Target, a bacterial EthD family reductase: MVKIVWLLKKADHLTDEQFKNWWLESHVPVARTAPGLRKYVVNFGRPDSFAGKPTFDCEWDGVAEQWFESDEALNAAYSRQVSSEIRADTMAHVARLERLIVEELEIPII

Starting design, a 64-residue minibinder: MTLEEMKKEFEEIYEKYKDVKNPDLQERLFVDEFVERFGRNNVEAFVRFDKFLQKNGVNLLFQV

The predicted pose of the binder on its target:
Amino acid sequence: MVKIVWLLKKADHLTDEQFKNWWLESHVPVARTAPGLRKYVVNFGRPDSFAGKPTFDCEWDGVAEQWFESDEALNAAYSRQVSSEIRADTMAHVARLERLIVEELEIPII
Amino acid sequence: MTLEEMKKEFEEIYEKYKDVKNPDLQERLFVDEFVERFGRNNVEAFVRFDKFLQKNGVNLLFQV
């Protein structure tokens, strides 16, 4: 099991609601069909106060977490050619993408 | 913009960043320069740019 984490900055012209709707209604139906994908979690940033301090202006608007069955499956999913139209749709809604392939270690809570 | 003008812009962008060795940085530079010249919502132009880059051996991974 291999995990990849995606960091997304929404395009400047979008509201938070428009970005969320695009991701869940337009993008997820395609992205969830990736071969070898076993789990997919979408996370949207939200305002808070933290440790009695004002919230940061965080540069990231969303986090995608995806688990693939193997490194081979992950590489195959992202090496396949998607249509130029799908990439253009992503560019129209996402200003920045960064990724980490991570070693996931679950720490027990006492 | 005409197709000829668009192709000239694509060639300029390609020549500017074709030798960037880090693929993730190169992709970001290609996409940022495209957005600067054509705008983020110009879907038709981006489809042509993506195909232009493919013909020149550059395969963008800008998807999630």

The site spans a helical surface of the target, including Ser84 to Ala92, and neighboring strands. Binder Phe46 lies against target Arg87, Ala88 and Met91, while binder Asp24, Arg28 and Asp50 form salt bridges with target Arg99, Glu98 and Arg87, respectively. The binder's C-terminal tail reaches a largely hydrophobic patch around target Trp6, Leu8 and Leu97. All structures and binding effects here are computed, with none measured in a laboratory. Each candidate is made from, and compared with, the best design so far, called the reference.

Gly39→Pro is examined first, and predicted binding is essentially unaffected. The glycine only grazes target Met91, and proline has no stable contact. Binder Phe34 and Val35 lose their packing against that methionine, while binder Lys51 meets target Ser84. The starting design remains the reference.

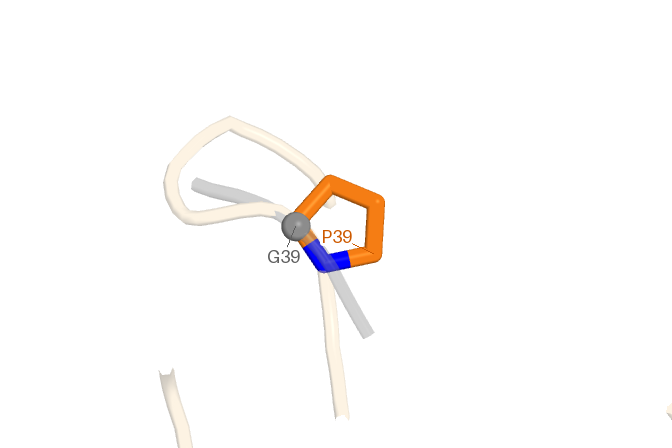
Gly39→Pro, with the old side chain gray and the new one orange; target residues, blue in close-ups, are too distant to appear here. Each close-up shows one of several predicted models, with close polar atoms joined by dashes; some don't hold up in repeat predictions, and the text doesn't count them.

With Val43→Lys/Leu61→Phe, the binder is predicted to hold the target more firmly. Lys43 keeps valine's contact with target Ala88, reaches Ala92 and forms a salt bridge with Asp89. Phe61 rests against target Tyr78, which leucine hardly reached. Either the charge pairing or the aromatic packing could explain the gain, and both mutations are kept.

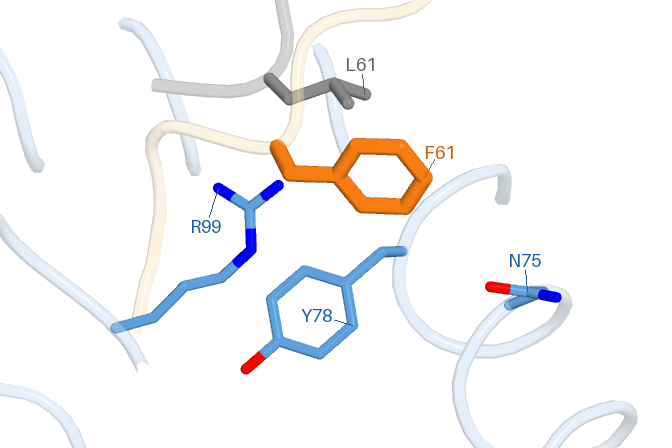
Leu61→Phe with target Asn75, Tyr78 and Arg99.

The Met6→Ala/Asn59→Gln candidate is computed to bind more strongly than the reference, and replaces it. Binder position 6 has no lasting target contact before or after. The longer Gln59 brushes target Tyr78, Ser79 and Arg87, and the tail gains packing against target Arg99 and Trp23. The tail may sit better, though neither mutation can be credited alone.

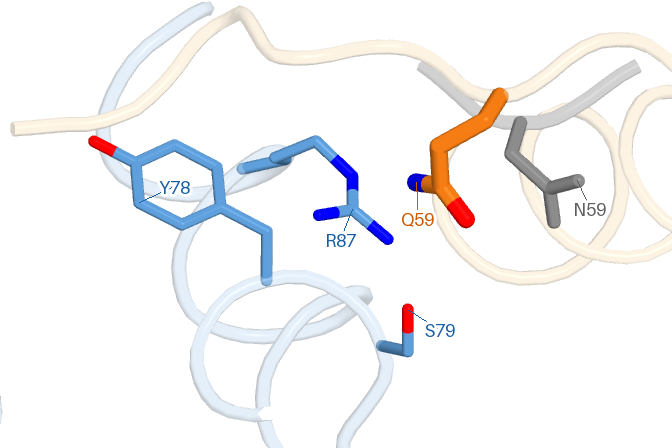
Asn59→Gln with target Tyr78, Ser79 and Arg87.

Next comes Val31→Arg/Glu36→Lys/Gln63→Leu/Val64→Ile, which enhances predicted binding. Where valine only skimmed target Met91, Arg31 lies along Met91 and Leu97 and hydrogen-bonds to the Leu97 backbone. Leu63 gives up glutamine's hydrogen bond to target Arg87, but its backbone bonds to target Trp6, Gln66 and Tyr78. Ile64 stays against target Trp6 and Leu8 and adds Trp22 and Thr90. Binder position 36 remains out of contact. A fuller hydrophobic fit and the new hydrogen bonds plausibly both help, and the whole set carries forward.

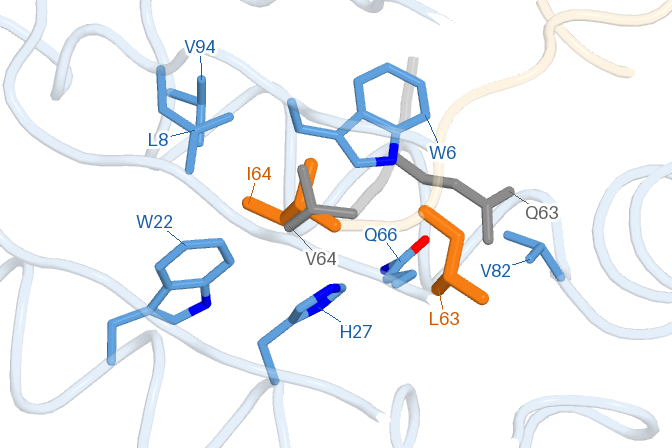
Val64→Ile/Gln63→Leu with target residues including Trp6, Leu8, Trp22, His27 and Gln66.

With Glu27→Trp/Phe61→Tyr, the modelled hold on the target is far weaker. Trp27 trades a salt bridge with target Arg99 for packing against Leu97, and binder Arg31 loses its contacts with that leucine, perhaps crowded out. Tyr61 still meets target Tyr78 but lacks the backbone hydrogen bond to Arg99. Neither mutation is kept.

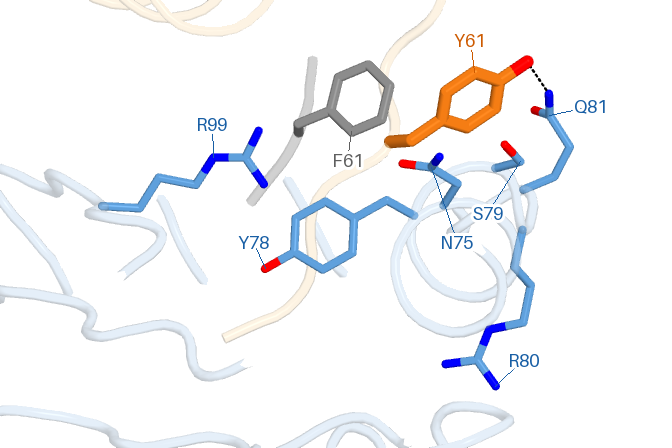
Phe61→Tyr with target residues including Tyr78, Ser79 and Arg99.

The Asn41→His/Lys43→Met/Val47→Ser/Gln59→Glu candidate is expected to bind far more weakly than the reference. Met43 preserves packing but cannot form the salt bridge to target Asp89, and Ser47 largely loses valine's contact with target Ser84 and Glu85. These losses may outweigh the new packing of His41 against target His13. Glu59, like the glutamine, makes only glancing contact. The reference stands.

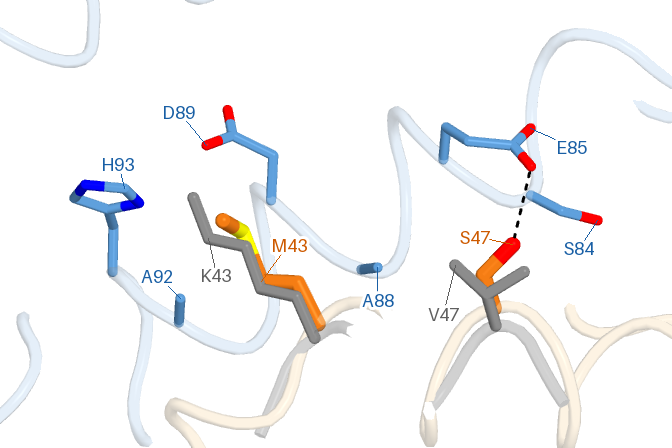
Lys43→Met/Val47→Ser with target residues including Ser84, Glu85, Ala88 and Asp89.

Here Lys43→His/Asp50→Asn is examined, and predicted binding is greatly diminished. The candidate has no reliable placement on the target, so its contacts cannot be read. The replaced residues formed salt bridges with target Asp89 and Arg87, and losing those charges is a likely cause. The pair is dropped.

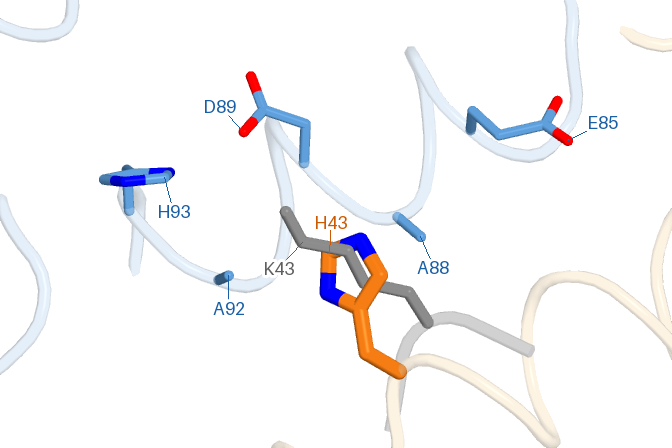
Lys43→His with target Glu85, Ala88, Asp89, Ala92 and His93.

With Glu27→Met/Phe62→Tyr, the binder is predicted to grip much less firmly. Met27 loses the salt bridge to target Arg99. Tyr62 keeps target Trp6 but leaves Arg87, Thr90, Met91 and Leu97 for Tyr78 and Arg99. Its hydroxyl may be poorly accommodated in phenylalanine's mostly nonpolar seat, although the two effects cannot be separated. The reference is unchanged.

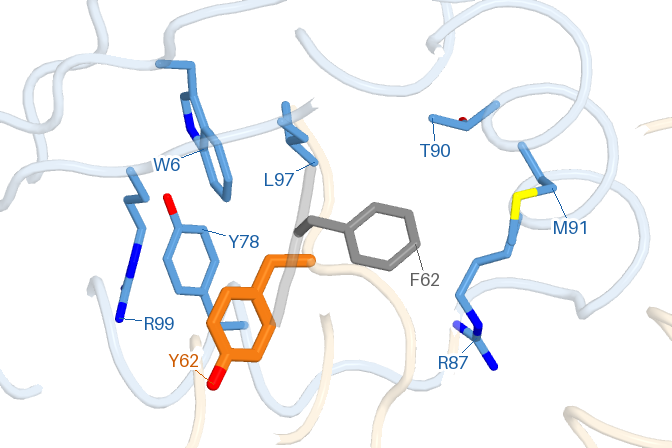
Phe62→Tyr with target residues including Trp6, Tyr78, Met91, Leu97 and Arg99.

The Gln54→Lys candidate is computed to bind more strongly than the reference. Glutamine only grazed target Ser84 and Arg87, whereas the longer lysine donates a hydrogen bond to the target backbone at Ser79. Binder Gln59 and Leu60 also gain hydrogen bonds, to target Tyr78 and Arg87 respectively. This anchoring seems to outweigh the lost links from binder Glu27 and the Phe61 backbone to target Arg99. Lys54 joins the reference.

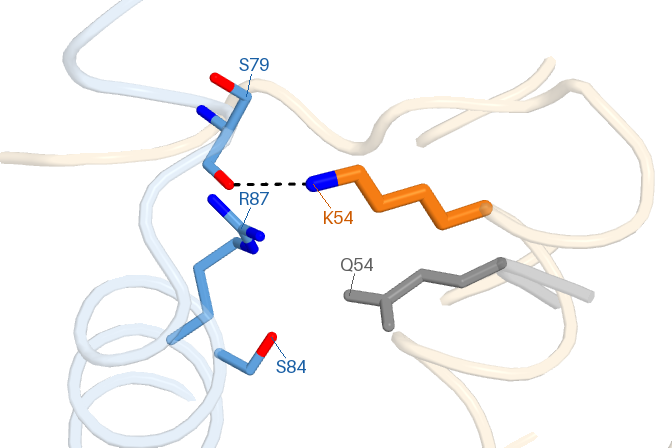
Gln54→Lys with target Ser79, Ser84 and Arg87.

Next is Phe34→Ser/Asp50→Asn, which sharply reduces predicted binding and leaves the bound arrangement uncertain. Phe34 had little contact with target Met91, while Asp50 paired with target Arg87 and hydrogen-bonded to Ser84. A second setback involving Asn50 suggests that the charge matters, but removing Phe34 could also disturb the binder's own fold. Both mutations are discarded.

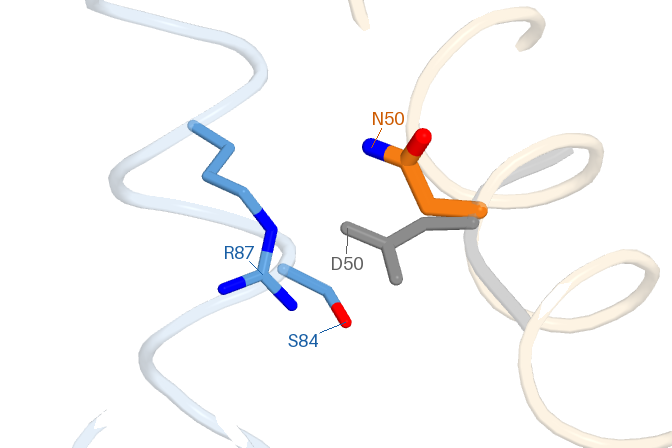
Asp50→Asn, overlaid on the earlier design's pose, with target Ser84 and Arg87.

With Arg40→Glu/Phe46→Tyr/Leu63→Phe/Ile64→Leu, the binder is expected to hold on far less firmly. The pose shifts: Phe63 takes isoleucine's place against target Trp6, Leu8 and His27, and Leu64 moves to target Ala34 and Tyr78. Glu40 loses arginine's hydrogen bonds to the target backbone at Met91 and Val94. It bonds to target His13 instead, but sits near the like-charged Asp12. Tyr46 keeps phenylalanine's contacts. Repulsion and the rearranged tail may both contribute, and the set is rejected.

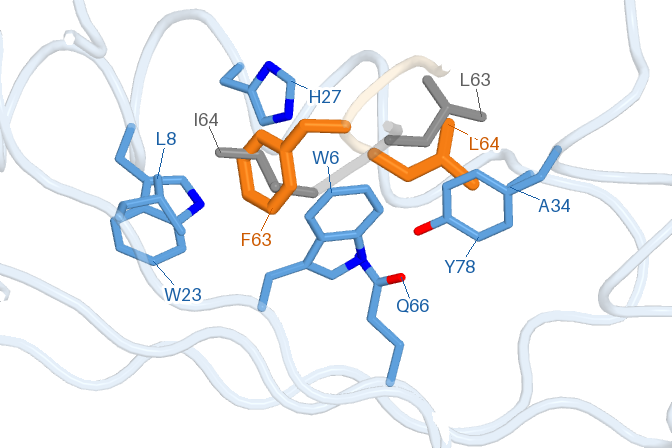
Ile64→Leu/Leu63→Phe with target residues including Trp6, Leu8, His27, Ala34 and Tyr78.

The Phe46→Met/Leu63→Ala candidate is predicted to bind much more weakly than the reference. No dependable pose emerges, so only the old contacts offer clues. Phe46 covered target Arg87, Ala88 and Met91, and Leu63 lay among target Ala77, Tyr78, Ser83 and Ile86. A flexible methionine and a small alanine probably fill these spaces less well. Neither is retained.

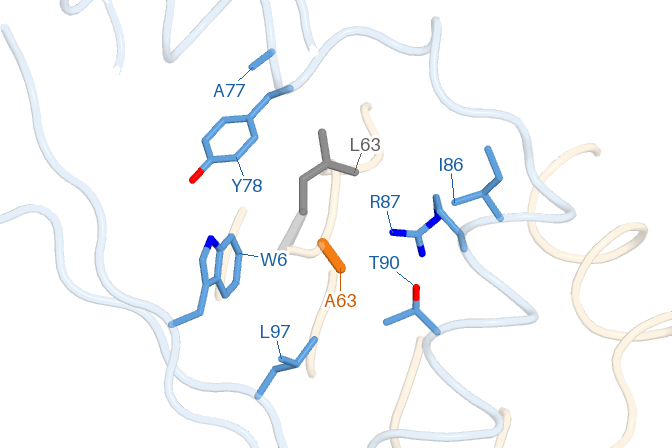
Leu63→Ala with target residues including Trp6, Ala77, Tyr78 and Ile86.

Here the mutations are Lys54→Gln/Leu63→Lys, and computed binding falls steeply. Restoring Gln54 removes the hydrogen bond to target Ser79, undoing an earlier gain. Lys63 loses leucine's packing and backbone hydrogen bonds and merely brushes target Trp6 and Tyr78. The cost of burying a charge likely adds to the damage. The reference stays.

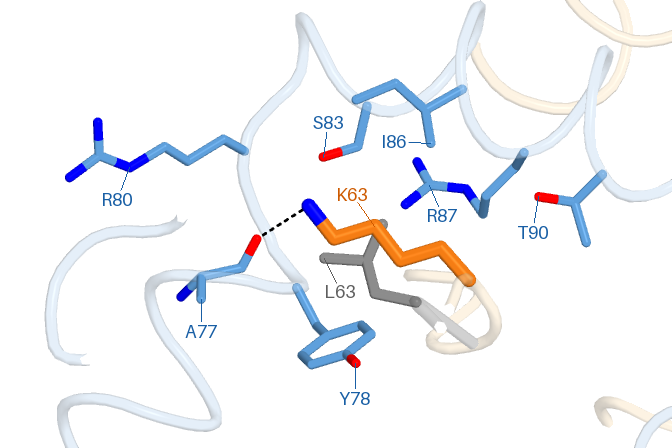
Leu63→Lys with target residues including Ala77, Tyr78, Ser83 and Ile86.

With Arg28→Ile/Val47→Ser/Leu63→Ala/Ile64→Val, the predicted hold is far looser, and the binder cannot be placed with confidence. Ile28 lacks the charge that paired with target Glu98, and the other mutations all shrink side chains that were packed against the target. The losses may be cumulative, and none of the mutations carries forward.

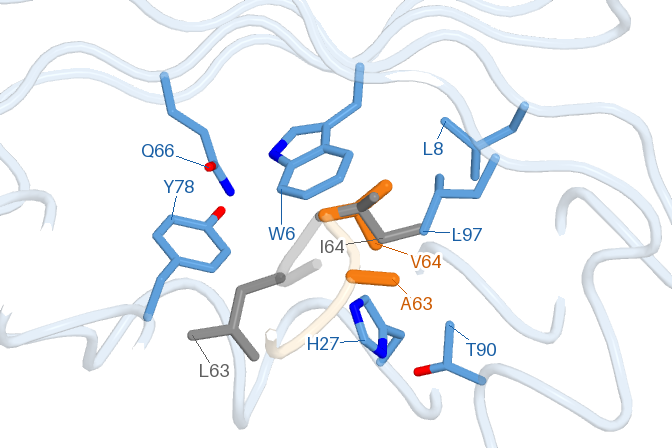
Ile64→Val/Leu63→Ala with target residues including Trp6, Leu8, His27 and Tyr78.

The Asp24→Trp/Arg28→Asn/Lys43→Ile/Phe61→Ile candidate is modelled as binding far more weakly than the reference. The first three mutations remove salt bridges to target Arg99, Glu98 and Asp89, respectively, and Ile61 leaves target Tyr78 and Arg99 for Trp6. Trp24 also reaches target Trp6, and Asn28 bonds to the backbone of target Leu97, but these contacts apparently do not compensate. The candidate is set aside.

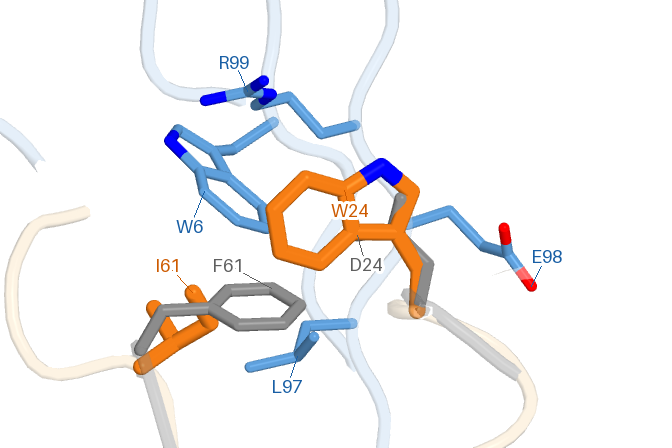
Phe61→Ile/Asp24→Trp, with the old binder overlaid on the new pose, beside target Trp6, Leu97, Glu98 and Arg99.

Arg31→Ala/Gln59→Asn/Phe61→Leu/Leu63→Gln is examined next, and predicted binding is greatly reduced. Ala31 no longer reaches target Leu97, while Asn59 and Leu61 both lose target Tyr78. Polar Gln63 makes only light contacts in place of leucine's packing and backbone hydrogen bonds. Any of these changes could contribute, and the reference is retained.

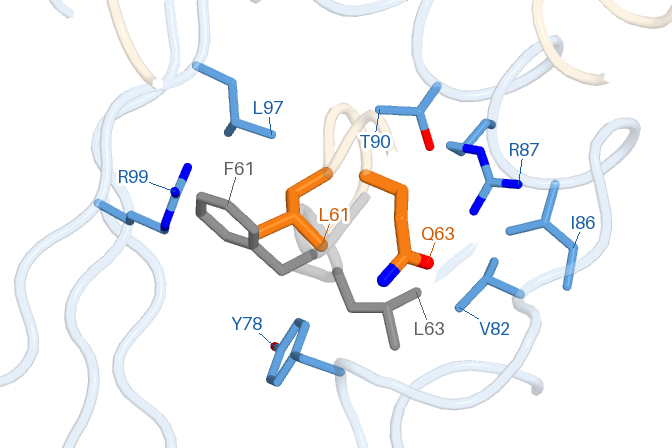
Leu63→Gln/Phe61→Leu with target residues including Tyr78, Ile86, Arg87 and Arg99.

The best design overall carries Met6→Ala/Val31→Arg/Glu36→Lys/Val43→Lys/Gln54→Lys/Asn59→Gln/Leu61→Phe/Gln63→Leu/Val64→Ile. It is predicted to bind far better than the starting design, and its interface is modelled with confidence.

Final sequence: MTLEEAKKEFEEIYEKYKDVKNPDLQERLFRDEFVKRFGRNNKEAFVRFDKFLKKNGVQLFFLI

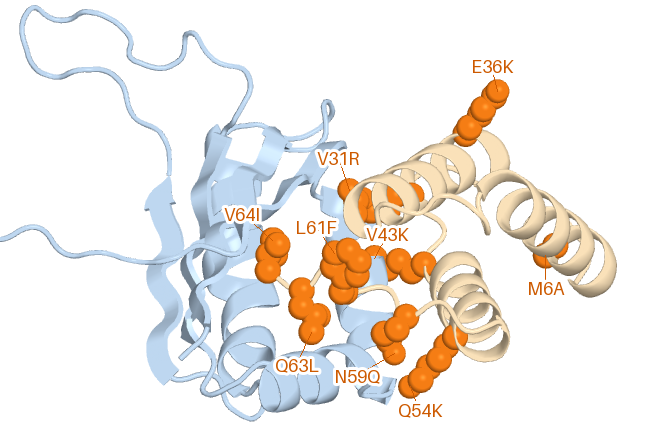
The final complex, with the target pale blue, the binder pale orange and the side chains that differ from the start as orange spheres.

Against this target, the predictions favor a closely fitted hydrophobic tail. That means binder Phe61 against target Tyr78 and Arg99, Phe62 against target Trp6, Met91 and Leu97, Leu63 beside target Tyr78 and Ile86, and Ile64 against target Trp6, Leu8 and His27, with the tail's backbone free to hydrogen-bond. Binder Phe46 and Val47 extend the nonpolar packing along the target helix.

Around this core, they favor complementary charges: binder Asp24, Arg28, Lys43 and Asp50 opposite target Arg99, Glu98, Asp89 and Arg87, respectively. They also favor long hydrogen-bond donors that reach the target backbone, as binder Arg31, Arg40, Lys54 and Gln59 do. Only the benefit of Lys54 is isolated by a single mutation, so the other preferences are inferred from combined changes. On that evidence, the predictions argue against exchanging salt bridges for neutral side chains, placing an acid at binder position 40, adding hydroxyls to the tail's phenylalanines, or making binder position 63 small, polar, charged or aromatic.